Client: The target is the bacterial UPF0225 protein NIES30_14105.

Target sequence: MGIGATDGCPCGSGESFGGCCQPYLRGKVGAPTAEALMRSRYTAYHQGNIDYLIATHHPTQRYGGQRAAIGQSVAATTWLGLRVIATEAGQVADSKGIVEFIAYYADPRPGQVHERSRFVRQKQRWFYLDGDALPPVEPKRSDPCWCGSGQKYKACHGR

Starting binder sequence: GARETIRELEYFYYNIEPKEIAPKDAWKIVERLKRLVKTSRMTKRQREYANYLLKLILIKFFLKF

In silico complex, binder last:
């Protein structure tokens, strides 16, 4: 059974899947902001939706073998959560945006992807362009865990 | 052999940054490294480590949001 529309969205927005990423993944509407696109791309990785990832990658950045590379990366990784750190521009009226985020995964060891990603809007559609890797950031031990468990990080994914 | 394959995996992971190589070229290298891991005689520990390095490489070069 896949994720239903009333389940919490994997991107961690606090919204239901149907009220957050699902319309974008289904292609009903385009993501309206760079952050919305980034969250939907995370959810696409979580769901193994490779078509969406390629379609939302800027055409100039696509490459031969990309489907296989993404597919093998998705198969190797269990996504645990997403934390958006900051955005710069990327709103409905903008043509460029930046989203800094941390995506957490297991393999089976815990790990993270910390990136500052660049987005562009062309012909009223947002695309992921490219991004810079940033150093890992650990939550404070007493912070709530990013997985939404309600436990402190030190007692949950920070053990 | 196994040692040489592991050295190639380590070199690629630790010494090449994604901005230094076109993604299609990185993917060609990954495909070759995967074949080397598949065909090399390795201990269980070596194979686990090699597969771990391959996973790190896939994440470093190809998981972009």
């Amino acid at each position: 059974m896949g994720i239903g529309a009333t389940d919490g969205c994997p991107c961690g927005s606090g919204e239901s899947f149907g009220g957050c990423c699902q319309p974008y993944l289904r292609g009903k509407v385009g993501a309206p902001t760079a952050e919305a696109l980034m969250r939907s791309r995370y959810t696409a990785y979580h769901q193994g939706n490779i078509d969406y990832l390629i379609a939302t990658h800027h055409p100039t950045q696509r490459y031969g073998g990309q489907r296989a590379a993404i597919g093998q990366s998705v198969a190797a990784t269990t996504w645990l959560g997403l934390r958006v750190i900051a955005t710069e521009a990327g709103q409905v009226a903008d043509s460029k945006g930046i989203v800094e985020f941390i995506a957490y995964y297991a393999d089976p060891r815990p790990g993270q992807v910390h990136e500052r990603s660049r987005f562009v809007r062309q012909k009223q559609r947002w695309f992921y362009l490219d991004g810079d890797a940033l150093p890992p950031v650990e939550p404070k031990r007493s912070d709530p865990c990013w997985c939404g468990s309600g436990q402190k990080y030190k007692a949950c994914h920070g053990r | 052999g196994a040692r040489e394959t592991i050295r190639e995996l380590e070199y690629f992971y630790y010494n090449i940054e994604p901005k230094e190589i076109a993604p299609k070229d990185a993917w060609k290298i990954v495909e070759r490294l995967k074949r080397l891991v598949k065909t090399s005689r390795m201990t269980k520990r070596q194979r686990e480590y090699a597969n771990y390095l391959l996973k790190l490489i896939l994440i470093k070069f190809f998981l972009k949001f």

Consultant: All structures and effects on binding discussed here are computed predictions, not laboratory measurements.

Client: What happens in the first round, with F65R in the binder?

Consultant: It is a far poorer predicted binder, so the start remains the working design. F65, the binder's last residue, nestles among target M38, R41, Y42, Y45, W79, F101 and A103. With arginine, the model finds no convincing placement, probably because this largely nonpolar pocket resists a charge.

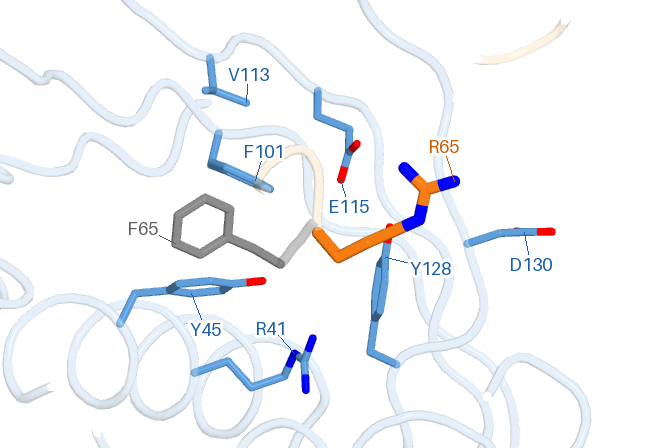
F65R near target R41, Y45 and F101, with the old side chain gray, the new one orange and target residues blue. Here and below, any dashes link polar atoms that lie close in one sampled model; the discussion ignores those that don't recur across predictions.

Client: How about K24E?

Consultant: That comes out ahead in the prediction and joins the working design. Either side chain, on the binder's second helix, rests against target Y63, so the contacts don't explain why reversing the charge helps.

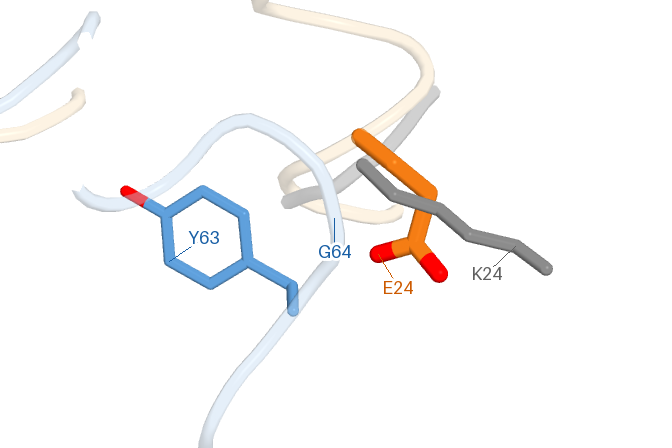
K24E beside target Y63 and G64.

Client: And A22D+W27F+K55R?

Consultant: The set is predicted to be harmless but no help, and isn't kept. Binder loop position 22 makes no lasting contact either way. The smaller ring at 27 loses target G65, R55 preserves the salt bridge to target D107, and binder E31 gains a hydrogen bond to target Q72.

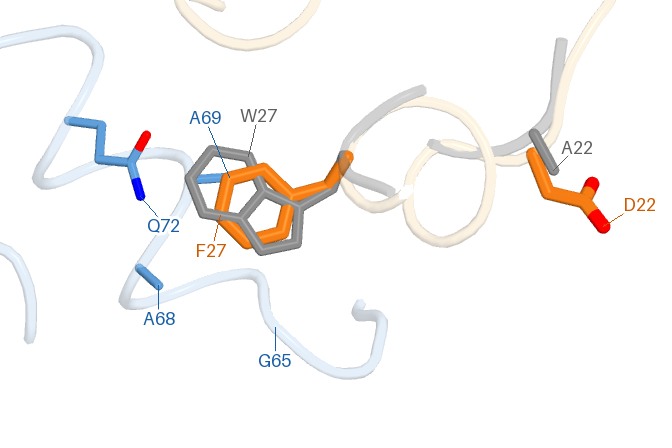
W27F and A22D, with target G65, A68, A69 and Q72.

Client: What does K64E do?

Consultant: It is predicted to destabilize the complex, so lysine stays. This residue in the binder's tail keeps its backbone hydrogen bonds to target R41 and Y45, but loses its salt bridge to E115. A new hydrogen bond to target Y128 apparently cannot compensate for putting like charges near each other.

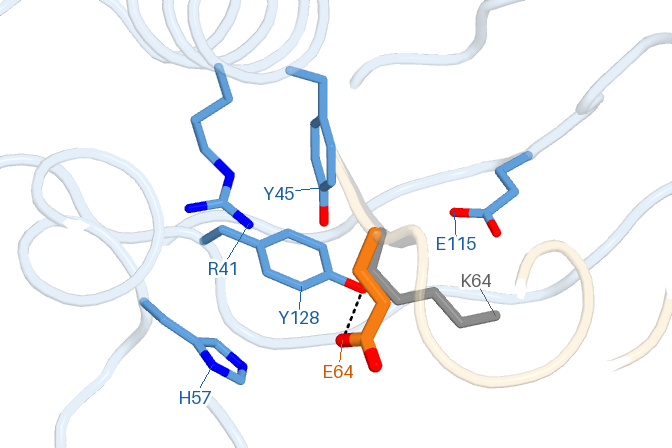
K64E among target R41, Y45, E115 and Y128.

Client: Next is K34M+F65I.

Consultant: This is a better predicted binder, and both changes carry forward. On the second helix, M34 packs against target Q72 where lysine made a hydrogen bond. I65 stays in the pocket, giving up target W79 and A103 and moving its backbone hydrogen bond from R41 to E115. Binder K64 loses its salt bridge. Neither change can be credited alone.

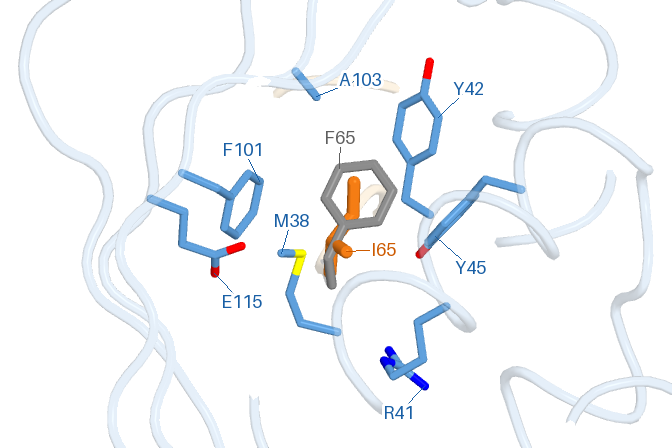
F65I among target M38, Y42, Y45, F101 and E115.

Client: What about I59W+I65F?

Consultant: The pair comes out behind in the prediction and is dropped. On the third helix, W59 keeps isoleucine's contact with target Y105, reaches D107 and hydrogen bonds to T77. F65 regains target W79 and A103, and K64's salt bridge returns. However, binder L58 loses a backbone hydrogen bond to target S73, and binder L63 leaves T77, so the added bulk may displace its neighbors.

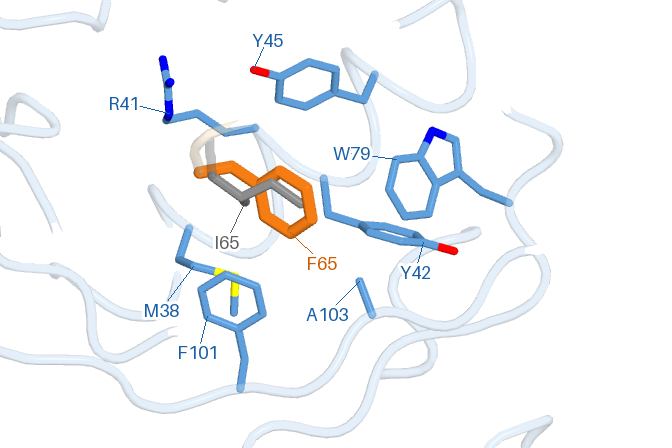
I65F with target Y45, W79, F101 and A103.

Client: How does E24D+I59V+I65E fare?

Consultant: It is much less likely to bind, by the model, and is set aside. The original residues touch target G64, Y105 and the pocket, respectively, while the variant has no reliable pose. Burying a charge at 65 is the likeliest problem, though shortening the other side chains may contribute.

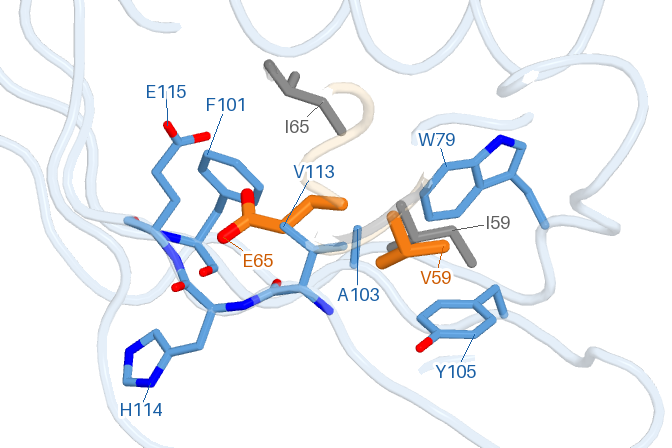
I65E and I59V, overlaid on the working design's pose, near target W79, F101 and Y105.

Client: And P23E by itself?

Consultant: That is predicted to be harmful, so proline stays. Glutamate still lies against target Y63 and adds a hydrogen bond to it, but binder E24 shifts from target G64 to Y63, and binder L58 loses its backbone bond to target S73. Proline's rigidity may help position the second helix.

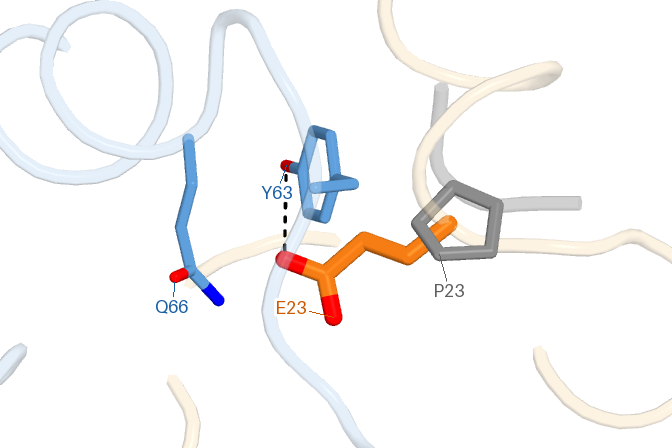
P23E beside target Y63 and Q66.

Client: What comes of W27F+I65F?

Consultant: A poorer predicted binder, which leaves the working design unchanged. F27 holds target A68, A69 and Q72 but loses G65, while F65 adds W79 and A103 and loses the backbone bond to target E115. W27F was tolerated in an earlier combination, so the blame is hard to assign.

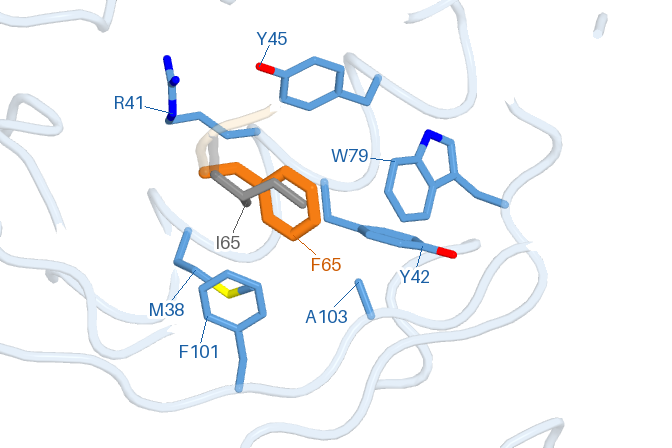
I65F surrounded by target R41, Y42, W79 and A103.

Client: Then F62H+I65P?

Consultant: It falls far behind in the prediction and isn't adopted. Binder F62 had rested on target A69 and I65 in the pocket; now the binder cannot be placed with confidence. Histidine is more polar, and proline constrains the backbone and lacks an amide hydrogen, so either could be responsible.

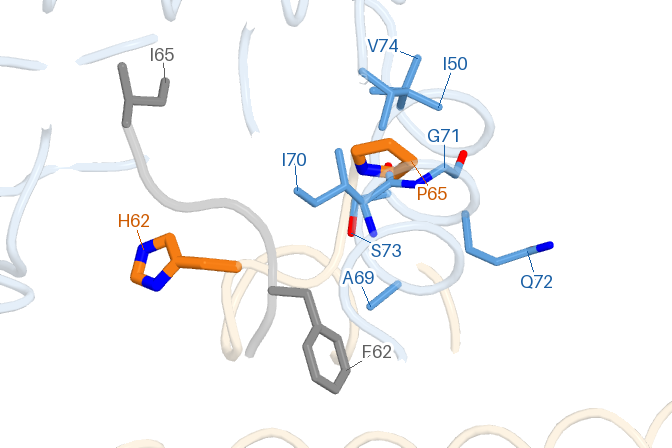
I65P and F62H, superimposed on the working design's pose, with target A69, I70 and S73.

Client: What about K55R+L63A+I65F?

Consultant: Together they are predicted to stabilize the complex, and all enter the working design. R55, on the third helix, keeps the salt bridge to target D107. In the tail, A63 retains target Y45 and W79 while releasing S73 and T77, and F65 reaches W79 and A103, with a backbone hydrogen bond to S117. Binder F62 gains a backbone bond to target Y45, and K64 pairs with target E115 again. Perhaps the smaller residue at 63 lets the tail settle, though this round alone cannot show that.

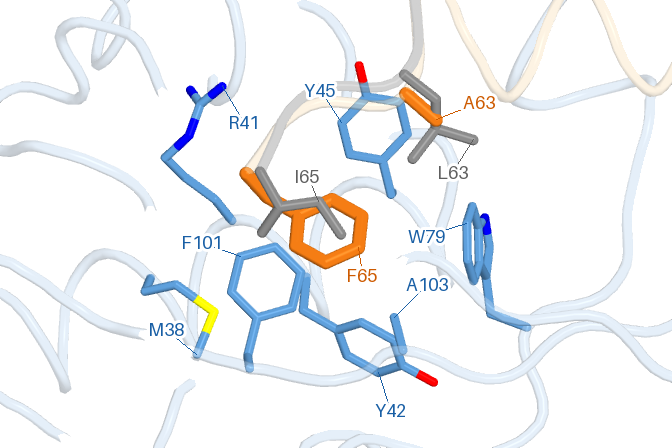
I65F and L63A with target Y45, W79, F101 and A103.

Client: From there, W27F+A63P+F65I?

Consultant: The model rates it much less likely to bind, so it is discarded. No dependable pose replaces the old helix and tail contacts. Both F27 and I65 have appeared in well-defined complexes, which casts suspicion on proline distorting the tail beside target Y45 and W79.

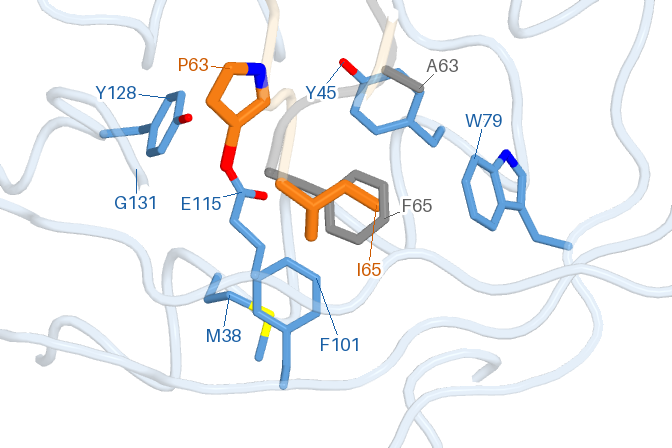
F65I and A63P near target M38, Y45, W79 and F101.

Client: And T39S+F65I?

Consultant: It comes out about level in the prediction, and the working design stands. Neither residue at binder position 39 steadily touches the target. I65 trades target W79, A103 and the S117 bond for M38, suggesting that the pocket accepts either hydrophobic side chain.

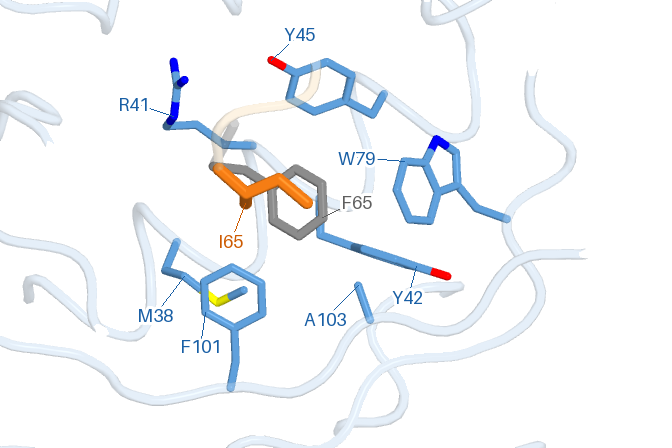
F65I among target M38, Y42, W79 and A103.

Client: How does E24L+R55H+F65D do?

Consultant: It is predicted to be very harmful, and none of it is kept. The old residues meet target Y63, G64, D107 and the pocket, but the new arrangement is too uncertain to read. Aspartate fits the pattern of charge faring badly at 65, and mostly neutral histidine would probably weaken the salt bridge to D107.

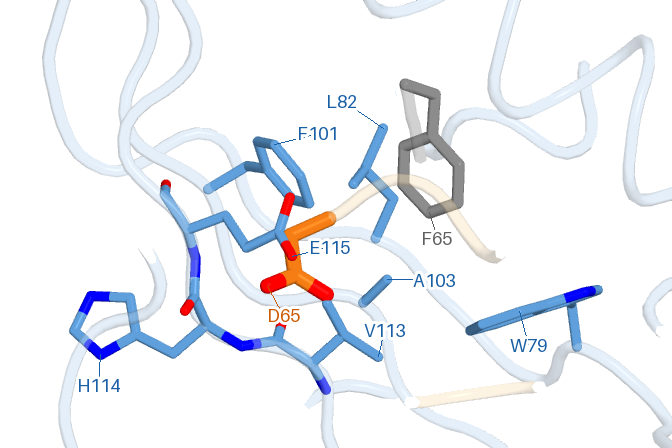
F65D, laid over the working design's pose, near target W79, F101 and A103.

Client: What of W27F+I59R+A63L?

Consultant: That makes a poorer predicted binder and goes no further. Where I59 lay against target T77 and Y105, arginine hydrogen bonds to Y105 and the A76 backbone and forms a salt bridge with D107. Meanwhile F27 loses target G65, L63 reaches S73 and T77, and binder F62 loses its backbone bond to target Y45. Extra polar contacts evidently guarantee nothing.

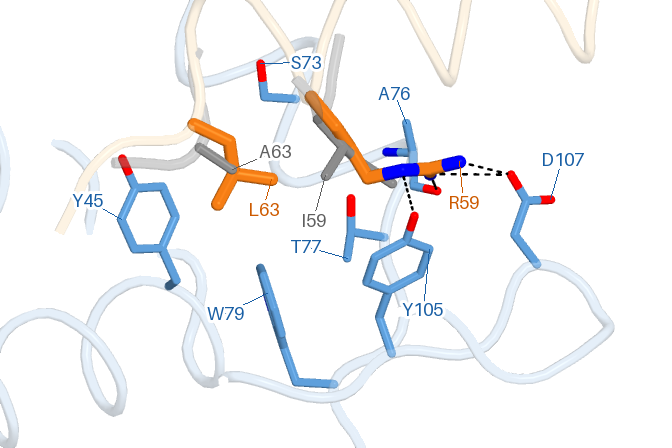
I59R and A63L with target Y45, A76, Y105 and D107.

Client: And A63L alone?

Consultant: It comes out behind in the prediction, so alanine stays, now with direct support. Leucine adds contact with target S73, and new backbone bonds appear elsewhere, but binder I59 leaves target T77 and F62 again loses its bond to target Y45. The larger side chain seems to reseat the tail less favorably.

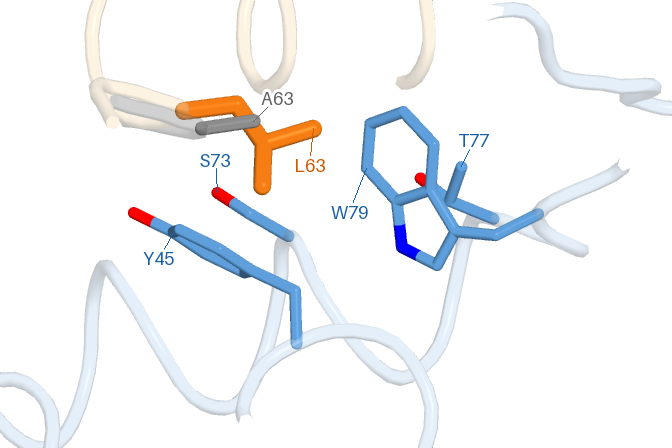
A63L beside target Y45, S73, T77 and W79.

Client: What does A63Y give?

Consultant: A far poorer predicted binder, which is not retained. The binder's new tyrosine keeps target Y45 and W79 and hydrogen bonds to T77 and the S73 backbone. Those contacts don't explain the drop, but the order of alanine, leucine, then tyrosine suggests limited room.

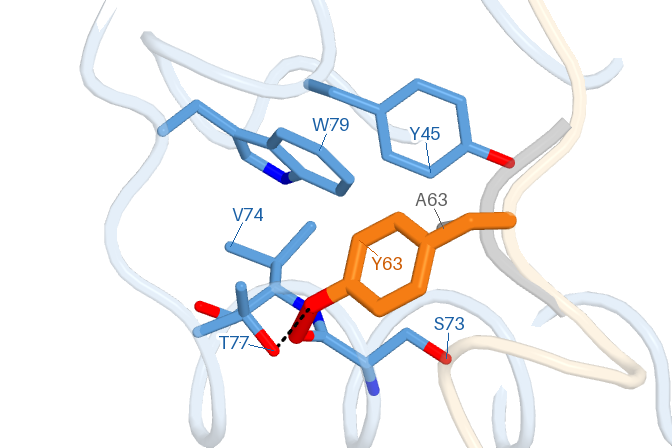
A63Y among target Y45, S73, T77 and W79.

Client: How about M34W+L56I?

Consultant: The pair is predicted to destabilize the complex and is left out. W34 lies on target Q72 as methionine did, position 56 loses a glancing contact with target Y105, and binder Y52 picks up target R109. The cause isn't apparent from these contacts.

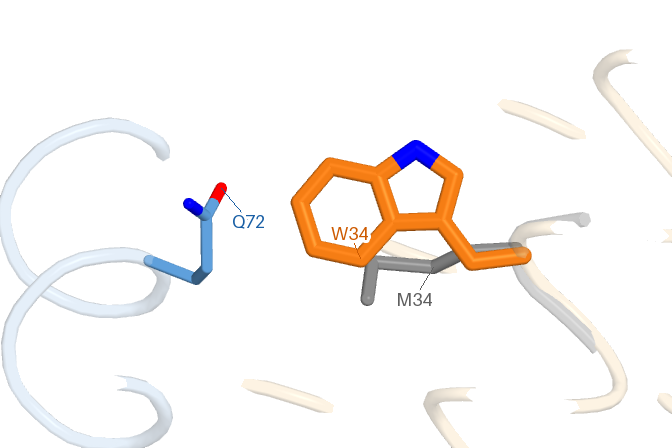
M34W beside target Q72.

Client: And P23R+F62Y+F65Y?

Consultant: By the model, it is far less likely to bind, so the working design holds. Binder P23 and F62 had both leaned on target Y63, with F65 in the pocket, and the variant has no trustworthy placement. Burying new hydroxyl groups may be costly, as may losing the proline.

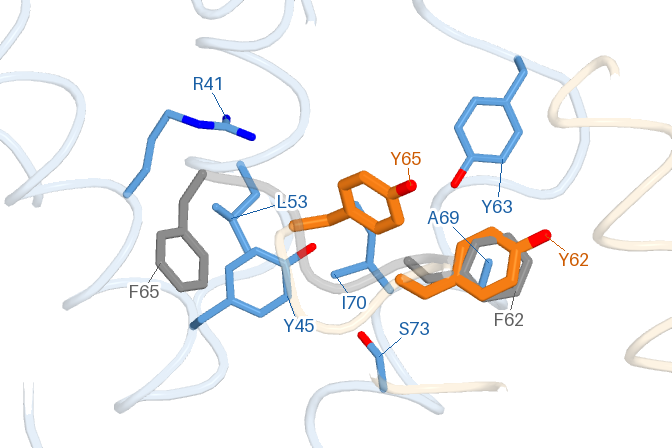
F65Y and F62Y, overlaid on the working design's pose, with target R41, Y45, Y63 and A69.

Client: Which design is best overall?

Consultant: The one carrying K24E+K34M+K55R+L63A, a far better predicted binder than the start.

Its sequence: GARETIRELEYFYYNIEPKEIAPEDAWKIVERLMRLVKTSRMTKRQREYANYLLRLILIKFFAKF

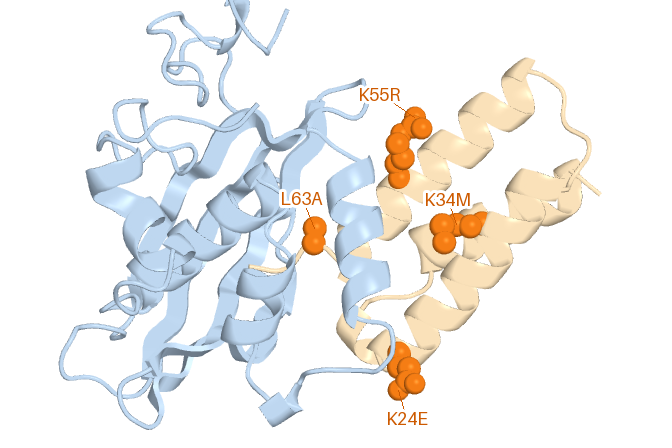
The whole final complex, with the target pale blue, the binder pale orange and side chains that differ from the start as orange spheres.

Client: So what does this target want from a binder?

Consultant: The predictions favor a tail ending in phenylalanine or isoleucine at 65, tucked against target Y42, Y45 and F101. Just before it, they prefer lysine over glutamate at 64, near target E115, and a small alanine at 63, against target Y45 and W79.

On the third helix, the favored design places hydrophobic L58, I59 and F62 along the target, with arginine at 55 facing target D107, where lysine also appears to serve. On the second helix, the predictions favor P23 and E24 by target Y63, with W27 and M34 against target Q72, although those last two are never varied alone.

They argue against bulk at 63 and charge at 65. Proline in the tail, more polar rings at 62 or 65, and large residues at 59 also look unfavorable, but only on the evidence of combined changes. Overall, the predictions favor side chains that fit over ones that simply add hydrogen bonds.